We begin with an antibody Fv, one heavy and one light chain, posed on a phage tail assembly protein from Pasteurellaceae. Nothing here has been tested at the bench: the structures are computed, and so is every effect on binding. Residues are numbered straight along each chain.

The target sequence is: MANAAQQVLTNLRVQTTYKLQYPIALPDGRVIETLDVRRPKGKDFRLLDEKGFDPEKDGVKILRFYIQQLTTLVPEDIDELDAADIKGLNNLLEDMLIEGKSDK

The starting heavy and light chains are: VH: QVQLVQSGAEVKKPGSSVKVSCKASGGSIRFQLISWVRQAPGQGLEWMGWILLALLSINYAQKFQGRVIITADESSNTAYMELNSLKSEDTAVYYCAKEEKIINPDDYSNSGSYILIWGQGTMVTVSS VL: DIVLTQTPLSLPVSLGDQASISCRSSQSLVDSNGNNLLHWYLQKPGQSPKLLIYKASNRFSGVPDRFSGSGSGTDFTLKISRVEAEDLGVYFCSQGLRRPPITFGAGTKLELK

Predicted complex (target, then binder):
Amino acid sequence: MANAAQQVLTNLRVQTTYKLQYPIALPDGRVIETLDVRRPKGKDFRLLDEKGFDPEKDGVKILRFYIQQLTTLVPEDIDELDAADIKGLNNLLEDMLIEGKSDK
Amino acid sequence: QVQLVQSGAEVKKPGSSVKVSCKASGGSIRFQLISWVRQAPGQGLEWMGWILLALLSINYAQKFQGRVIITADESSNTAYMELNSLKSEDTAVYYCAKEEKIINPDDYSNSGSYILIWGQGTMVTVSS
Amino acid sequence: DIVLTQTPLSLPVSLGDQASISCRSSQSLVDSNGNNLLHWYLQKPGQSPKLLIYKASNRFSGVPDRFSGSGSGTDFTLKISRVEAEDLGVYFCSQGLRRPPITFGAGTKLELK
Repeated sequence: MANAAQQVLTNLRVQTTYKLQYPIALPDGRVIETLDVRRPKGKDFRLLDEKGFDPEKDGVKILRFYIQQLTTLVPEDIDELDAADIKGLNNLLEDMLIEGKSDK
Repeated sequence: QVQLVQSGAEVKKPGSSVKVSCKASGGSIRFQLISWVRQAPGQGLEWMGWILLALLSINYAQKFQGRVIITADESSNTAYMELNSLKSEDTAVYYCAKEEKIINPDDYSNSGSYILIWGQGTMVTVSS
Repeated sequence: DIVLTQTPLSLPVSLGDQASISCRSSQSLVDSNGNNLLHWYLQKPGQSPKLLIYKASNRFSGVPDRFSGSGSGTDFTLKISRVEAEDLGVYFCSQGLRRPPITFGAGTKLELK
């Protein structure tokens, strides 16, 4: 009982589920319809800083870095994401990272 | 609550550059969506660009592309806006501001925002 | 860019009057949740702008209830039921739906007759 309630609270705090507009097929025959995106931690920002990305030029690389860090997708699967879902994932990351969110 | 305190007024010659600072308190600048807005005397408000340091994300208004550089430094908790090749029409009060996102969890491709907090403004005067 | 047109640009009033300010958008400001992403700011003389109303009709914390916002889609109105001296200044509407950039109306100066 306490473990089940604690597990729900833990899940809500560690990840958000993103529903793909355009599901992707994996090489093993599975179809991904959703992605679990974990919340970034201090290590993720350190790793980002260590990459030395140029914010003016490397926007795609930066987003790809976060998708690799925060989801279970491998690089080949990231290459199959629709542009609409790339945009959607970028907006989800903004929502996770910007402090002081407003009412819905 | 985040607060934003800007550097003091500046007088500049045409052709030079200005760099305005915006120090945040009450929260880490890394997680704030910081935008810059200017207001020429007697005129309206003009959005210049924004930075989200957590994503290394920077965006500039087309009008300022090539002349504006927006940066942030987590160790000093400060954002910066540098405007190069100054002209007399760049005379304005420059504001840093914190944007708030309007979250739509059912459609992440449609996110909105508004400005929640404004700095006190920095007057930049460009004259010969 | 989304263009916001405010009317009037100058609004002379007496204290205690009702005031009404219009903002029209070149495009609908309704998001997929049905929110109207039109916001109102007040800039008092010598000060930075301050948020008054967000999402067309929601008063920001500490804003008196004599301020009300209404409208949807492309047509929006800010009303002040009884103007007080502290309400004088320039009112801006703003949209944050299609960004970058955020865009602003030209402003409405609320001033004493």

In the starting model, the heavy chain does most of the touching. In CDR-H1, heavy R30 rests on target F45 and forms a salt bridge with target D49, while heavy F31 contacts target F45, L97 and E99. In CDR-H2, heavy L55 lies against target Y66, L93, E94 and L97, and heavy L56 meets target L48, P55 and I62. CDR-H3 adds heavy K101, paired with target D95 and E94, and heavy Y108, beside target N91 and L92. The light chain contributes less: R99 forms a salt bridge with target E94, and K55 hydrogen-bonds to the target backbone at D103 and K104. The site is therefore part greasy, part acidic. This is our first baseline.

The first variant makes the swap heavy G27L, in CDR-H1. Predicted binding is weaker, so the baseline stays. Heavy G27 only grazes target E99, and leucine does no more. Meanwhile, two hydrogen bonds disappear elsewhere, from heavy K98 to the backbone of target E99 and from light K55 to the backbone of target D103. A plausible reading is that a greasy side chain has little to offer an acidic neighbour.

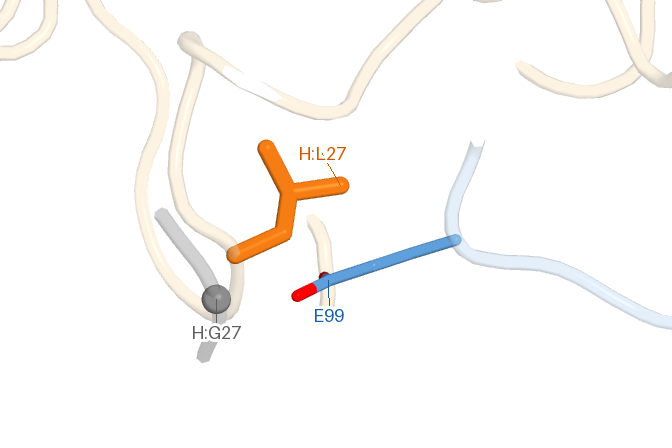
Heavy G27L, with the old side chain gray, the new one orange and target E99 blue. The close-ups each come from a single predicted structure, whose polar contacts are dashed; some don't hold up in repeat predictions, and the text doesn't count them.

Next comes heavy F31R, also in CDR-H1. The modelled interface improves, and this variant becomes the baseline. Phenylalanine sits on target F45, L97 and E99. Arginine keeps its contact with F45 and E99, and its side chain now hydrogen-bonds to the target backbone at M96 and L97. The backbone-to-backbone hydrogen bond with E99 survives. One cost is visible, since target R39 is close by and carries the same charge. The gain probably reflects arginine's ability to serve both the acidic E99 and the polar backbone beside it.

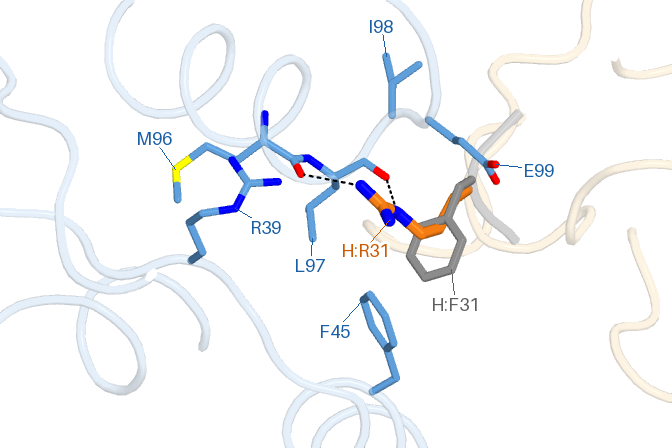
Heavy F31R, shown with target R39, F45, M96, L97, I98 and E99.

Now a swap in CDR-H2, heavy L56D. It is predicted to weaken binding severely, and the baseline is unchanged. The leucine nestles against target L48, P55 and I62, all nonpolar. With aspartate in its place, the model no longer settles on a trustworthy arrangement, so we cannot read off new contacts. The likely problem is a negative charge placed where the target offers only greasy surface.

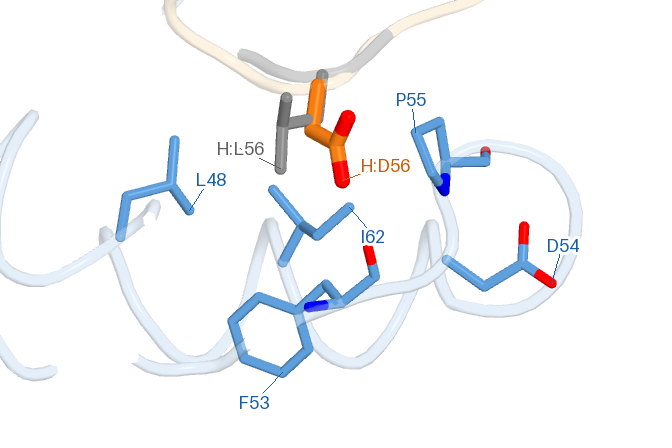
Heavy L56D, laid onto the earlier design's pose, with target L48, F53, D54, P55 and I62.

Back to CDR-H1 for heavy R30S. This variant is predicted to bind worse, and we do not carry it forward. In the baseline, heavy R30 lies on target F45 and holds a salt bridge with target D49. Serine keeps neither, and has no lasting contact with the target at all. Heavy R31 also loses its hydrogen bond to the backbone of M96. A few new contacts appear, among them a backbone hydrogen bond from heavy S28 to target E99, but they do not make up the difference. Serine is presumably too short, and lacks the positive charge that D49 favors.

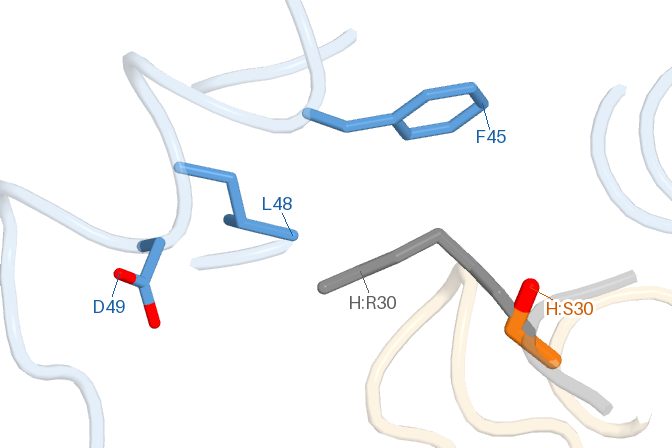
Heavy R30S, shown with target F45, L48 and D49.

The next variant combines three swaps, heavy G27S, R31H and L55F. Together they are predicted to diminish binding, so the baseline holds. The contacts are mixed. Heavy S27 gains a hydrogen bond to target E99. Heavy H31 still touches F45 and E99 and reaches the backbone of L97, but not that of M96. Heavy F55 spreads over more of the target than leucine did, adding I62, L63, N90 and L93 to Y66, E94 and L97. More contact, then, yet a weaker prediction. With three swaps made at once, we cannot say which one carries the cost.

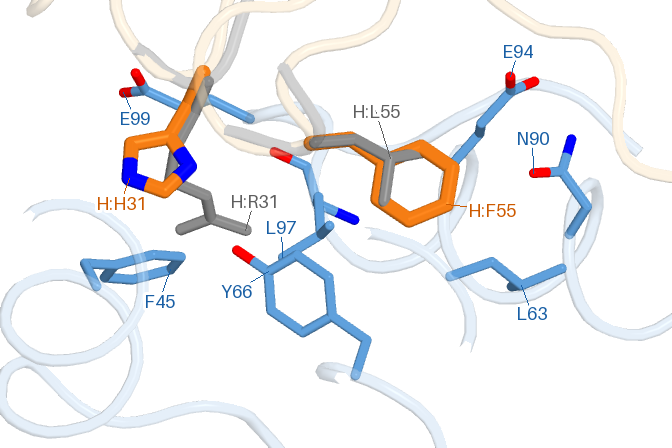
Heavy R31H and L55F, shown with target F45, L63, Y66, N90, E94, L97 and E99.

Heavy S57I is another CDR-H2 swap. Predicted binding is weaker, and the baseline remains. Serine merely brushes target E94; isoleucine brushes E94 and N90. Two contacts are lost at a distance, heavy I103 against target S102 and a hydrogen bond from light R98 to target N91. Perhaps the bulkier, greasy side chain gains little beside two polar residues, though the contacts give only a thin explanation.

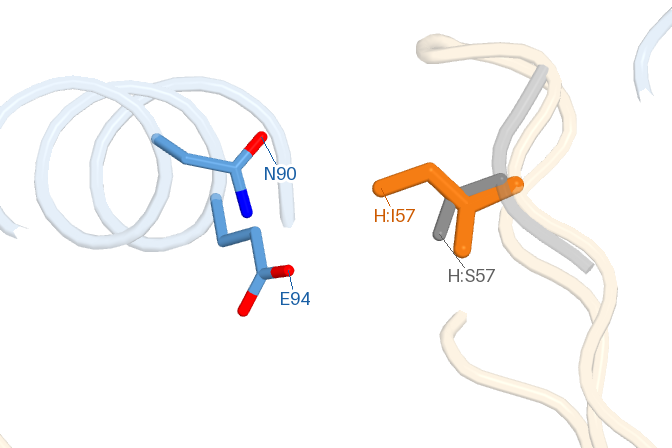
Heavy S57I, shown with target N90 and E94.

Here is another triple, heavy I58V with light K55V and light R99T. Predicted binding is about the same, and the baseline is kept. That is interesting, because the contacts shrink. Heavy V58 only skims target P55, where isoleucine sat firmly. Light V55 gives up a salt bridge with target D103 and a hydrogen bond to the backbone of K104, and light T99 gives up the salt bridge with target E94. It may be that these light-chain charge pairs are worth little in the prediction, but the three swaps could also offset one another.

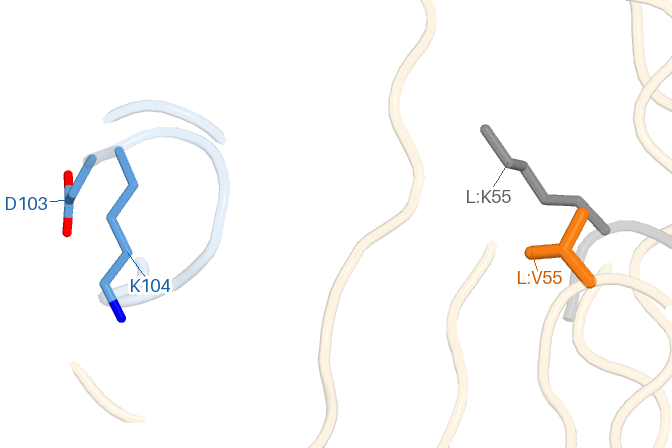
Light K55V, shown with target D103 and K104.

We return to heavy position 55 with L55T on its own. The modelled interface deteriorates, and the baseline stands. Leucine rests on target Y66, E94 and L97; threonine makes only glancing contact with I62, Y66 and L97. Nearby, heavy L52 loses its hold on E94. The simplest inference is that threonine is too small and too polar to cover this largely greasy patch.

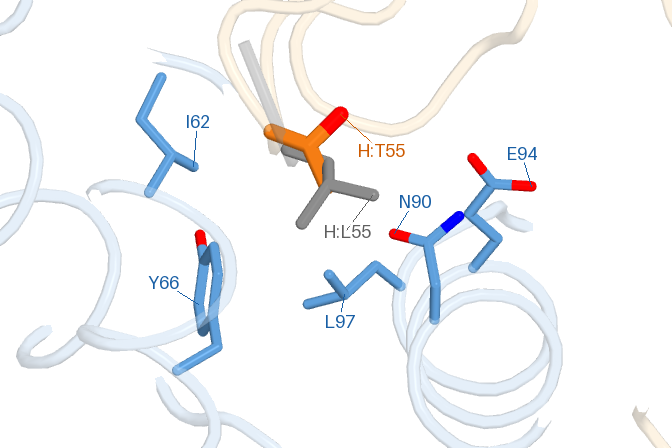
Heavy L55T, shown with target I62, Y66, N90, E94 and L97.

Same position, different side chain: heavy L55F, alone this time. It is predicted to strengthen binding by a large margin, and becomes the new baseline. Phenylalanine covers target I62, L63, Y66, N90, L93, E94 and L97, a much wider footprint than leucine's. It does so despite losses elsewhere, including the hydrogen bond from heavy K98 to the backbone of E99 and the salt bridge from light K55 to D103. A large aromatic ring seems to suit this greasy surface. The result also tells us that, in the earlier triple, the cost lay with G27S and R31H, singly or together, or with how they combine with F55.

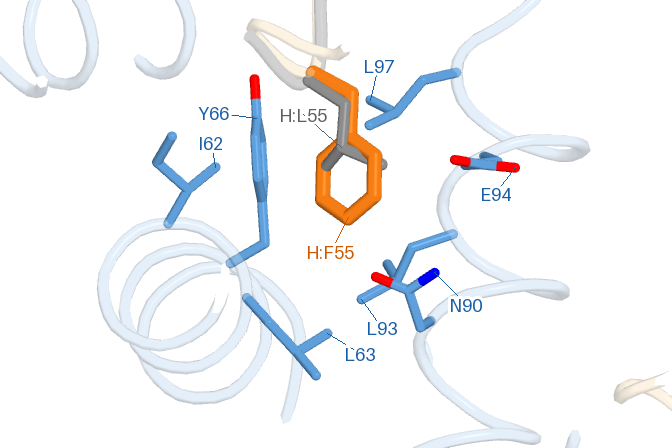
Heavy L55F, shown with target I62, L63, Y66, N90, L93, E94 and L97.

Three swaps arrive together now, heavy P105E and L116D in CDR-H3 and light P100L in CDR-L3. Predicted binding is stronger, and all three go into the baseline. None of these positions has a steady contact with the target, before or after. What changes is nearby: light K55 regains its salt bridge with target D103, and light R99 pairs with both E94 and D95. Those charge pairs may help, but the contacts do not show how the swaps bring them about, and we cannot credit any one of the three.

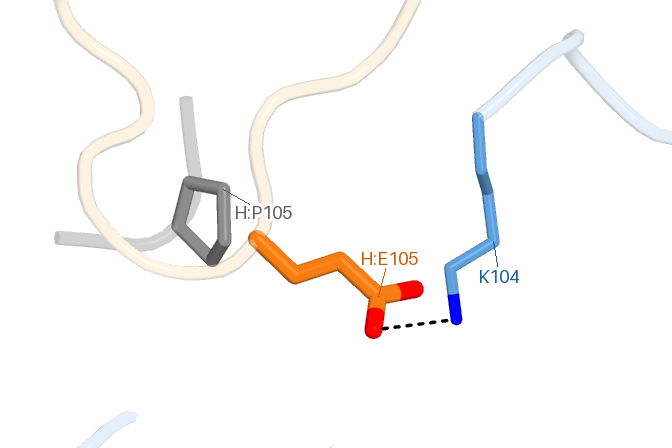
Heavy P105E, shown with target K104.

Heavy L53P, in CDR-H2, is next. Predicted binding is essentially unchanged, and the baseline stays. Leucine and proline alike just skim target L48. In CDR-H3, heavy Y108 loses its hydrogen bond to target T16 and heavy S111 its bond to D95, while heavy R31 gains a salt bridge with D103 and heavy N110 settles on D95. Position 53 probably matters little because it has so little contact to lose.

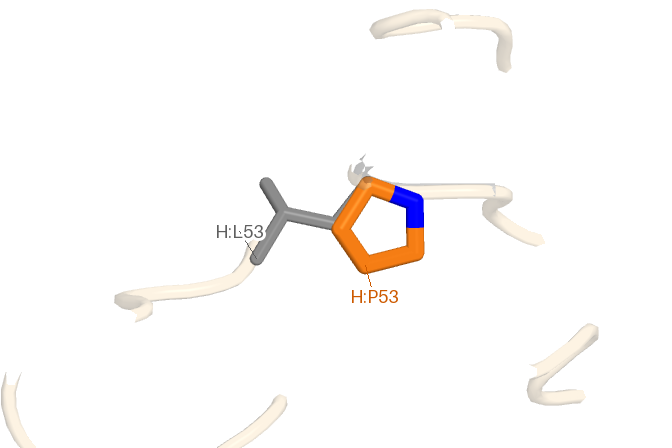
Heavy L53P, at a position with no target residue close enough to be drawn.

In CDR-H3, the swap is heavy S111N. This variant is predicted to bind about as well as the baseline, which we keep. Serine hydrogen-bonds to target D95; asparagine only grazes it. The hydrogen bond from heavy Y108 to T16 goes too. Evidently the model puts little weight on these polar contacts, at least in this setting.

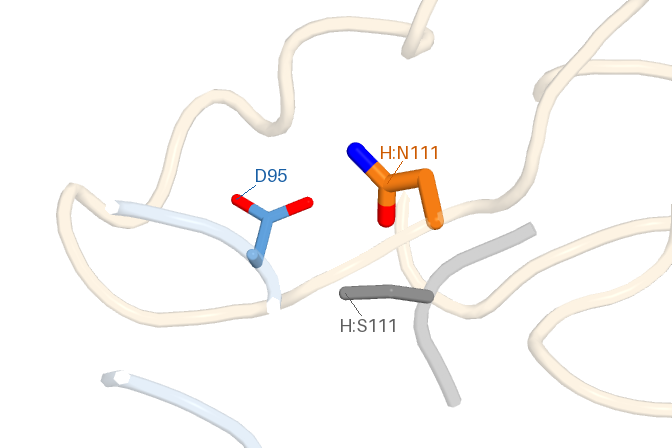
Heavy S111N, shown with target D95.

Then heavy F55S, which tests the aromatic ring directly. Predicted binding is far weaker, and the baseline keeps its phenylalanine. The broad contact with target I62, L63, Y66, N90, L93, E94 and L97 shrinks to a light touch on I62, Y66, E94 and L97. Heavy W50 and L52 both come away from E94, and heavy L56 from F53. Serine is small and polar, so it likely leaves the greasy patch poorly covered.

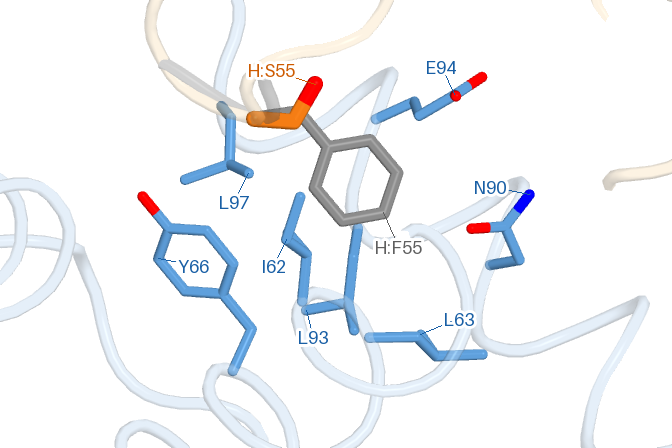
Heavy F55S, shown with target I62, L63, Y66, N90, L93, E94 and L97.

Light N35I takes us to CDR-L1. Predicted binding holds level, and the baseline is retained. Neither asparagine nor isoleucine has a steady contact with the target, which fits the flat result. The same CDR-H3 hydrogen bonds, heavy Y108 to T16 and heavy S111 to D95, drop out here as well, again without a visible penalty.

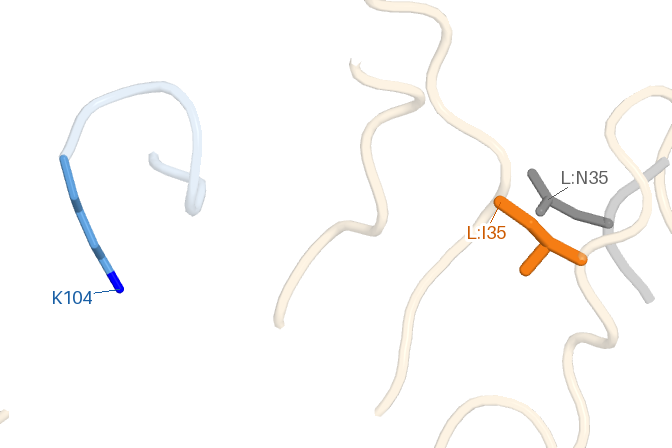
Light N35I, shown with target K104.

That was the last variant. The best design is the baseline set by the P105E, L116D and P100L trio, which also carries heavy F31R and L55F. It is predicted to bind far better than the start.

The final heavy and light chains are: VH: QVQLVQSGAEVKKPGSSVKVSCKASGGSIRRQLISWVRQAPGQGLEWMGWILLAFLSINYAQKFQGRVIITADESSNTAYMELNSLKSEDTAVYYCAKEEKIINEDDYSNSGSYIDIWGQGTMVTVSS VL: DIVLTQTPLSLPVSLGDQASISCRSSQSLVDSNGNNLLHWYLQKPGQSPKLLIYKASNRFSGVPDRFSGSGSGTDFTLKISRVEAEDLGVYFCSQGLRRLPITFGAGTKLELK

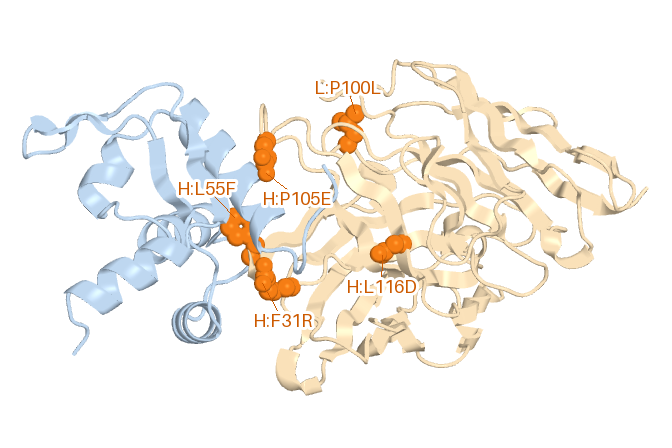
The whole final complex, target pale blue and binder pale orange, with the side chains that differ from the start as orange spheres.

So what does this target want from a binder? The predictions favor a heavy-chain interface built on CDR-H1 and CDR-H2. At heavy 55, they favor a large aromatic: phenylalanine beats leucine over target Y66, L93 and L97, and threonine and serine both fall short. At heavy 56, they favor a greasy leucine against L48, P55 and I62, and aspartate is the swap to avoid. Heavy 30 wants arginine for F45 and D49. Heavy 31 prefers arginine to phenylalanine; histidine was tried only in company, so its own effect stays open. Heavy 27 and 57 are better left as glycine and serine than made greasy.

Elsewhere there is more freedom. Heavy 53 and 111 and light 35 each accept the one swap tried. Light K55 and R99 match the acidic D103, E94 and D95, yet losing both alongside heavy I58V costs little in the prediction. The helpful trio away from the contacts is best treated as a package until its members are tried singly.